Shaping a nanobody against an SCP2 domain

A methionine, set beside a tyrosine on a helix, marks a largely helical site on the SCP2 sterol-binding domain-containing protein from an Alphaproteobacteria bacterium.

Target sequence: MYSVGMSLEDLQQKIMTKLSLAPPLGAKIKFDCGEDGLILLDGTGPAPVFSTGAAAEAEADTTMHCTAETLRGIAAGTTDPTLAYMTGSLRIEGSLGYALKLAGILGD

Starting nanobody: QVQLVESGGGSVQAGGSLRLSCAASGRTGGILGMAWFRQAPGKERENVAVIPYSSGRTYYAESVKGRFTISRDNAKNTVYLQMNSLKPEDTAVYYCAALVKDPSGDSYPNAEIYWGQGTQVTVSS

In silico complex, binder last:
């Protein structure tokens, strides 16, 4: 039985709010949630920008592969990102450091 | 820059108990979490238990939940795996792993998993 979490749109808003309160991320992070979708977060500018669809296929410094449920849990602070990474629920291509920076911002 | 040494493995009859230890040394201040994995003959290495250092919210593989307990002793930089009600299916080489933040990256820290050499656990029926 899956627990009900925030929608992907709510997830994007949560991430946007958290990033707006922190120093610029300085990187592009791709969230590859498989059949649940692909989202590109461009955190290189003064404000974060989300892209979906074909625009989300652009290159990123880091790609986080996980289910939408795992990503929602990380953003809500109910899933420990270290736990997710070490169990294989979160796989990371590219910079692990930017993924950890994002996770830190979200967990506050 | 982190070394992990497992101990406590051995042979035991089904239903028995063993306690594995994993001592971390070197630059241990960057450890974000530690885990136990195991690899049975002819099978892929699998996660058994994880203890993140930030939250203490542990994880267990379904096959060991309720029988195994991961814990840590912060003062000794050591994690343990208490293994109770052992079954022949638990026979494997058990590996300790640590996720360590490496501060030596360009403008941002990198992280890496370090592995121990492994300790054999054999459970006879």
């Amino acid at each position: 039985m899956y627990s009900v979490g925030m929608s992907l749109e709510d997830l994007q808003q949560k991430i946007m709010t958290k990033l707006s309160l922190a120093p610029p991320l300085g990187a592009k992070i791709k969230f590859d949630c498989g059949e649940d979708g692909l989202i590109l977060l461009d955190g290189t500018g003064p404000a974060p920008v989300f892209s979906t669809g074909a625009a989300a296929e652009a290159e990123a410094d880091t790609t986080m592969h996980c289910t939408a449920e795992t990503l929602r849990g990380i953003a809500a602070g109910t899933t420990d990102p270290t736990l997710a990474y070490m169990t294989g629920s979160l796989r990371i291509e590219g910079s692990l450091g930017y993924a950890l920076k994002l996770a830190g911002i979200l967990g506050d | 820059q982190v070394q992990l040494v497992e101990s406590g493995g051995g042979s035991v009859q089904a239903g028995g108990s063993l306690r594995l230890s994993c001592a971390a040394s070197g630059r241990t201040g960057g450890i974000l979490g530690m885990a136990w994995f195991r690899q049975a003959p002819g099978k892929e290495r699998e996660n058994v238990a994880v203890i993140p250092y930030s939250s203490g919210r542990t994880y267990y593989a379904e096959s060991v939940k309720g029988r195994f307990t991961i814990s840590r002793d912060n003062a000794k930089n050591t994690v343990y795996l208490q293994m109770n009600s052992l079954k022949p299916e638990d026979t494997a080489v058990y590996y300790c792993a640590a996720l360590v933040k490496d501060p030596s990256g360009d403008s941002y820290p990198n992280a890496e998993i370090y592995w121990g050499q492994g300790t054999q656990v054999t459970v006879s029926s």

All structures here are modeled, and their estimated effects on binding have not been tested experimentally. Residues are numbered sequentially along each chain. Mutations are always in the nanobody, and each variant is compared with its parent, the best design so far.

Q: What do L32F in CDR1 and A111G in CDR3 do together?

A: The predicted effect is strongly negative. In the parent, L32 grazes target T82 and L100, and A111 rests on target L96. The variant cannot be placed reliably, so crowding by the ring and loosening by glycine are only possibilities.

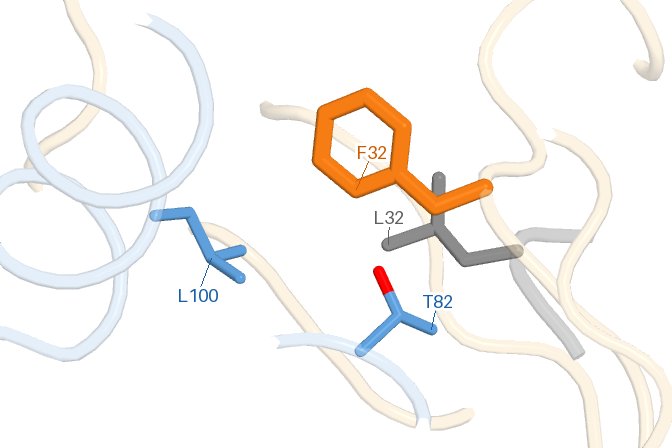
L32F near target T82 and L100, with the old side chain gray, the new one orange and target residues blue. Here and below, any dashes link polar atoms that lie close in one sampled model; the text follows the consensus of the predictions, so the two can differ.

Q: How about L32Y with A111L?

A: The predicted effect is negative. Both side chains grow, perhaps beyond the room available near target T82, L96 and L100, but no dependable complex emerges to show this.

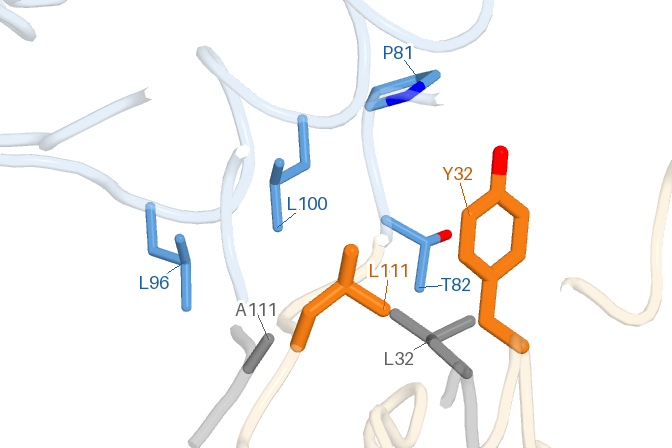
A111L and L32Y with target P81, T82, L96 and L100.

Q: What follows from L99Y and G105D in CDR3?

A: The predicted effect is positive, and both mutations carry forward. L99 lay against target Y85 and M86, while Y99 keeps only M86. Position 105 makes no lasting contact either way. The benefit may come from a loop adjustment: A111 leaves target L96 to pack and hydrogen-bond with target Y85, and Y108 gains a backbone hydrogen bond with target L96.

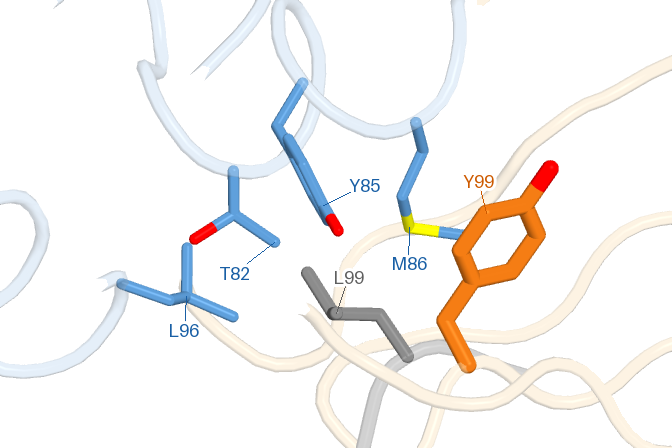
L99Y beside target T82, Y85, M86 and L96.

Q: How does S55N in CDR2 fare with D106R, S107D and Y108K in CDR3?

A: This set has a negative predicted effect. N55 preserves the hydrogen bond to target D80, and position 107 remains marginal. However, R106 loses aspartate's salt bridge to target K101 and its backbone bond with target Y98, while K108 loses tyrosine's packing on target L96 and G97. Added positive charge near a target lysine may contribute.

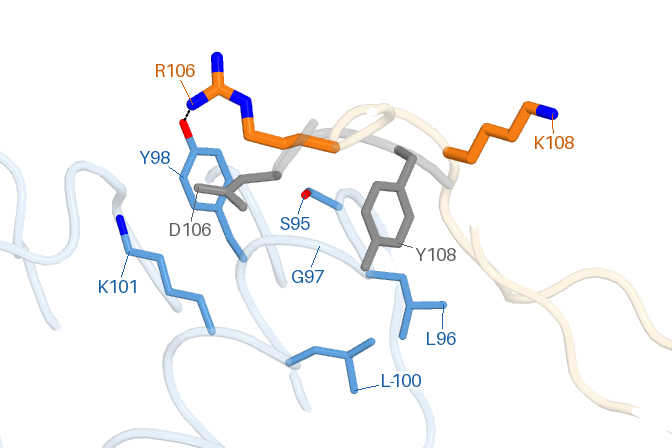
D106R and Y108K with target L96, G97, Y98 and K101.

Q: What does S107A do alone?

A: The predicted effect is neutral, so the parent stays. Serine skims target S95 and Y98, whereas alanine settles against Y98, apparently adding too little to matter.

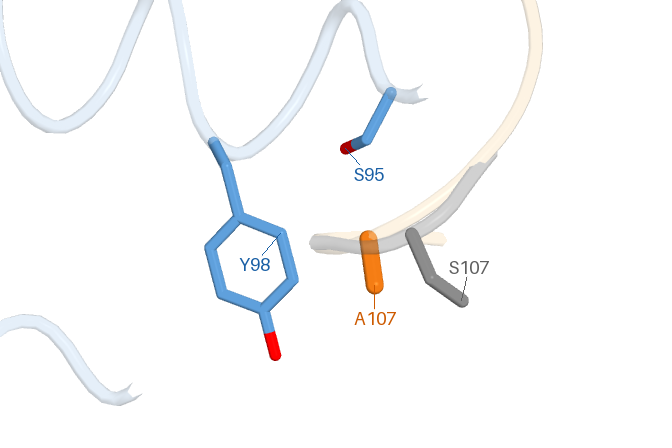
S107A next to target S95 and Y98.

Q: What happens with P52S in CDR2 and N110D in CDR3?

A: The pair's predicted effect is negative. S52 trades proline's packing on target T82 and L83 for a hydrogen bond to target D80. D110 loses asparagine's hydrogen bond to target Y85, and Y108 loses its backbone bond with target L96. The new polar contact seems insufficient compensation.

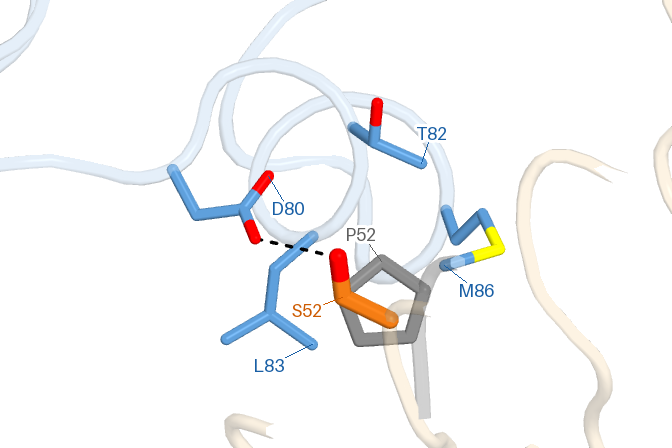
P52S among target D80, T82, L83 and M86.

Q: What comes of K101Y in the nanobody's CDR3?

A: Its predicted effect is positive, making this the new parent. The lysine only brushed target L96 and L100. Tyrosine lies against both and against target G97, whose backbone it also hydrogen-bonds. A broad ring with a polar tip plausibly suits this mix of leucines and accessible backbone.

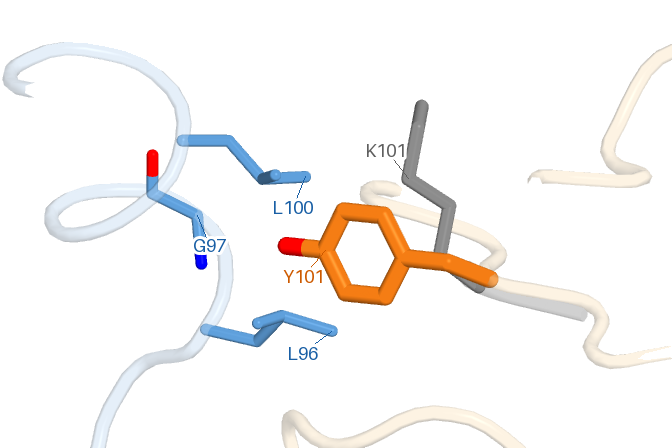
K101Y with target L96, G97 and L100.

Q: And I113M, toward the end of CDR3?

A: Here the predicted effect is negative. Neither side chain touches the target consistently, so the contacts leave this unexplained.

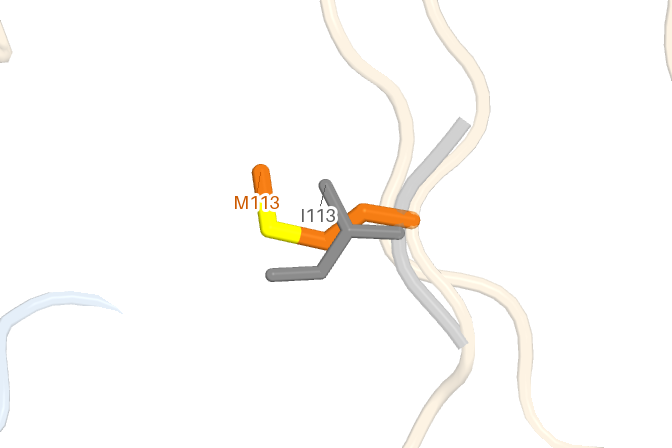
I113M, with no target residue near enough to draw.

Q: What results from P52F and R57H in CDR2 plus Y99W and A111I in CDR3?

A: A strongly negative effect is predicted, with no trustworthy binding arrangement. In the parent, P52 sits against target D80, T82 and L83, and R57 hydrogen-bonds to the backbone of target G77 and T78. Y99 and A111 engage target M86 and Y85, respectively. Extra bulk may disrupt these fits, though no mutation can be singled out.

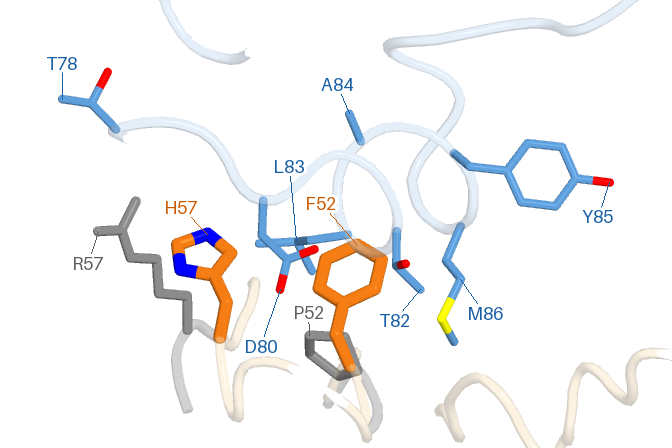
P52F and R57H laid onto the parent's pose, near target T78, D80, T82 and L83.

Q: How do G33V in CDR1 and T58M in CDR2 fare?

A: Their predicted effect is sharply negative. G33 and T58 lie at the fringes of target M86 and L83, respectively, and the variant's placement is uncertain. Position 33 may need glycine's small size or backbone freedom, but T58M could also be responsible.

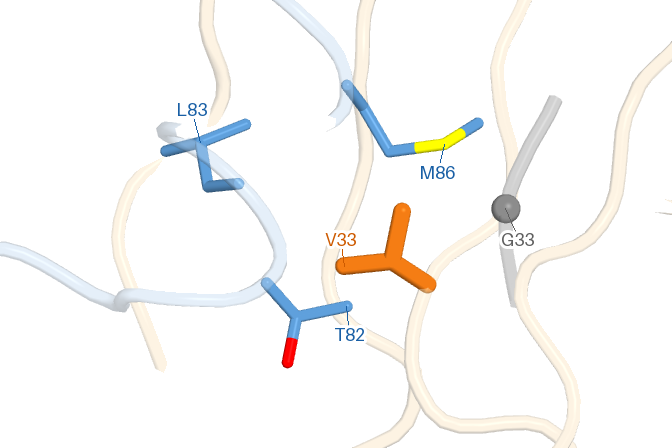
G33V near target T82, L83 and M86.

Q: What about P52A, S54K and R57I in CDR2, with N110V?

A: The predicted effect is negative. Of proline's contacts, A52 retains only target T82. Hydrogen bonds vanish from S54 to target D80, from R57 to target G77 and T78, and from N110 to target G94. I57 instead leans on target D80, probably a poor pairing of hydrocarbon and charge.

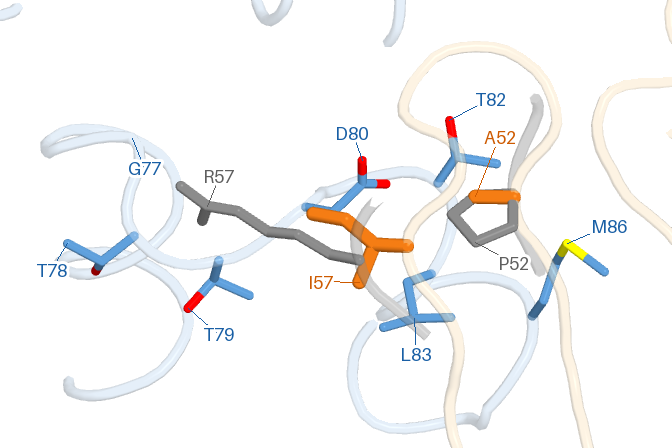
P52A and R57I with target G77, T78, D80, T82 and L83.

Q: What do G33M, R57Y, N110E and A111F do in combination?

A: Their predicted effect is strongly negative, and no convincing complex forms in the model. Large side chains replace small ones near target M86 and Y85, and the nanobody residues that bonded to target G77, T78 and G94 are gone. Crowding and lost hydrogen bonds are both plausible causes.

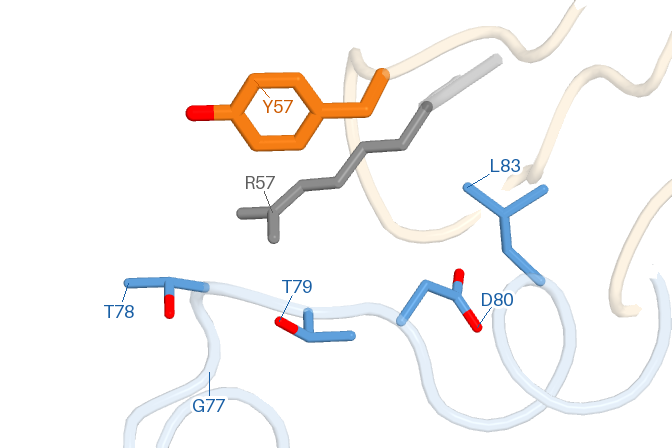
R57Y beside target G77, T78 and D80.

Q: What follows from Y99L and P103E in CDR3?

A: A positive effect is predicted, and both mutations enter the parent. Y99's hydrogen bond to the target M86 backbone goes, but leucine nestles among target T82, Y85, M86 and L100. E103 forms a salt bridge with target K101, where proline had no regular partner. The nanobody also shifts: P109 meets target G97 and Y98, while Y101 gives up its packing on target L96 and its hydrogen bond. Since the opposite mutation at 99 was part of an earlier gain, neither residue is shown to be better by itself.

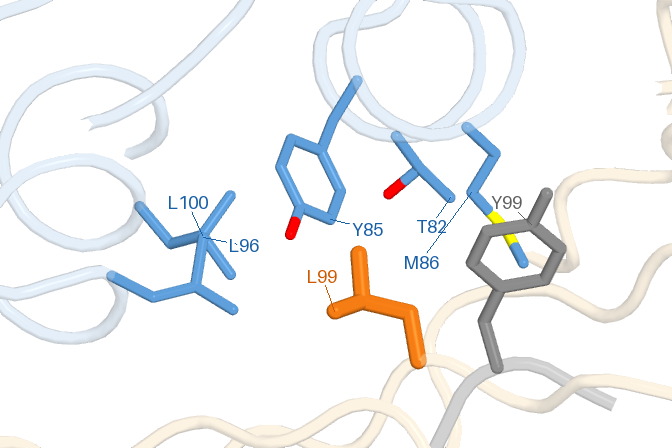
Y99L among target T82, Y85, M86 and L100.

Q: What does L32Y do on its own?

A: The predicted effect is strongly negative. Leucine lightly touched target T82 and L100, while tyrosine only grazes T82, and E103 loses its salt bridge to target K101. The ring may disturb the neighboring loop, since its direct contacts explain little.

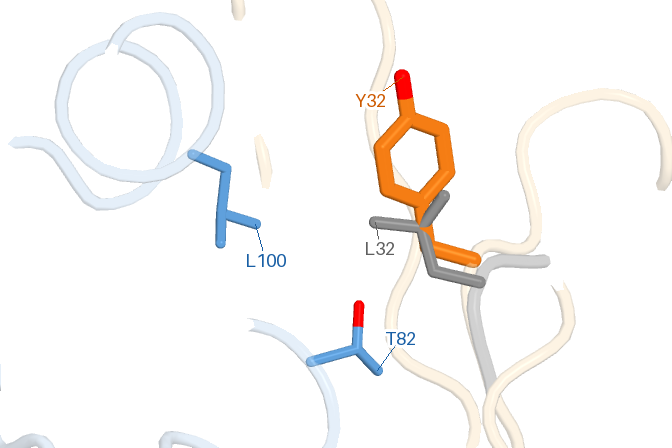
L32Y near target T82 and L100.

Q: How does S54V fare with Y101N?

A: This pair has a large negative predicted effect. Neither new residue holds a contact, so S54's hydrogen bond to target D80 and Y101's packing on target G97, L100 and K101 disappear. The E103 salt bridge goes too. Given tyrosine's earlier benefit, losing the ring probably matters.

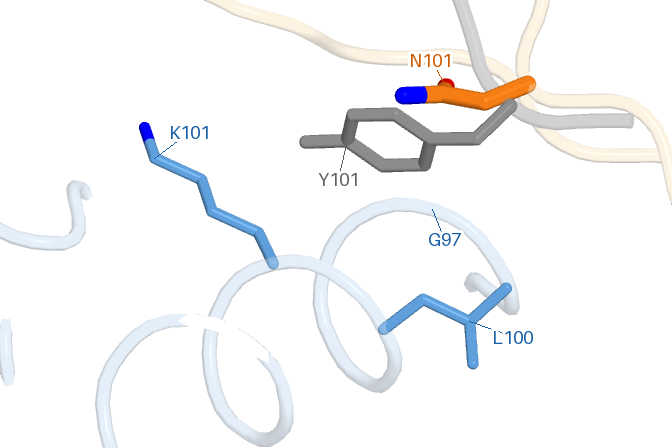
Y101N with target G97, L100 and K101.

Q: What happens with R57K and L99E?

A: The predicted effect is heavily negative, and the variant finds no reliable orientation. R57 had hydrogen-bonded to the target T78 backbone, and L99 sat among target T82, Y85, M86 and L100. Burying a charge in that largely nonpolar patch is a likely cost, though it is not tested separately.

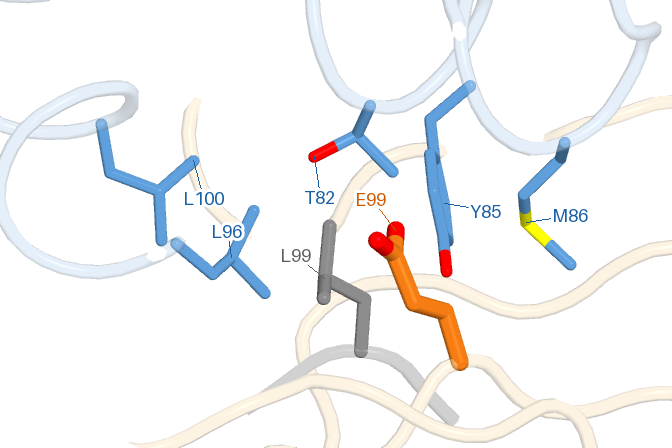
L99E amid target T82, Y85, M86 and L100.

Q: What results from L32K, S54K, S107G and I113M?

A: The predicted effect is positive, and all four are kept. Where isoleucine merely brushed target M86, M113 packs against both Y85 and M86. K32 stays peripheral, near target T82. S54 and S107 give up hydrogen bonds to target D80 and Y98, respectively, and E103 loses its salt bridge. Methionine's packing may outweigh these losses now that the nanobody has shifted, whereas earlier it made no stable contact. The credit still belongs to the whole set.

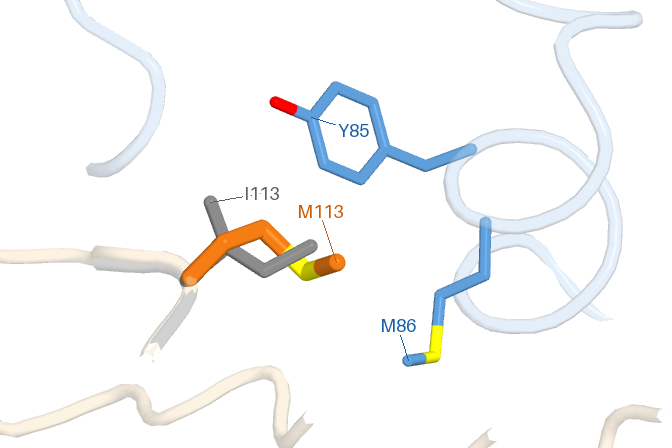
I113M beside target Y85 and M86.

This last variant is the best overall, with a strongly positive predicted effect relative to the start and a confidently modeled interface. It carries L32K, S54K, K101Y, P103E, G105D, S107G and I113M.

Final nanobody: QVQLVESGGGSVQAGGSLRLSCAASGRTGGIKGMAWFRQAPGKERENVAVIPYKSGRTYYAESVKGRFTISRDNAKNTVYLQMNSLKPEDTAVYYCAALVYDESDDGYPNAEMYWGQGTQVTVSS

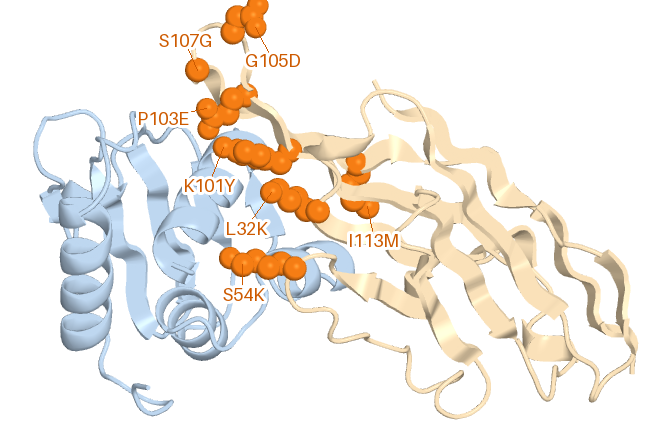
The whole final complex, with the target pale blue, the nanobody pale orange and side chains that differ from the start as orange spheres.

The predictions favor a binder that covers target M86 and its neighbors with uncharged, largely nonpolar side chains. V50 and Y59 meet target L83, while L99 and, when the pose allows, M113 meet target Y85 and M86. At the polar edge, P52 packs against target D80 and T82, and S55 hydrogen-bonds to D80. Along target L96 to K101, the interface relies on the rings of Y101, Y108 and P109 and on a small A111. Tyrosine at 101 has the clearest individual support.

The predictions disfavor an aromatic ring at nanobody position 32. With less certainty, because these mutations came in groups, they also disfavor enlarging G33, putting a negative charge at 99, adding positive charge at 106 and 108, and replacing P52, R57, N110 or A111. Some peripheral hydrogen bonds and the E103 salt bridge appear expendable when the central packing is good.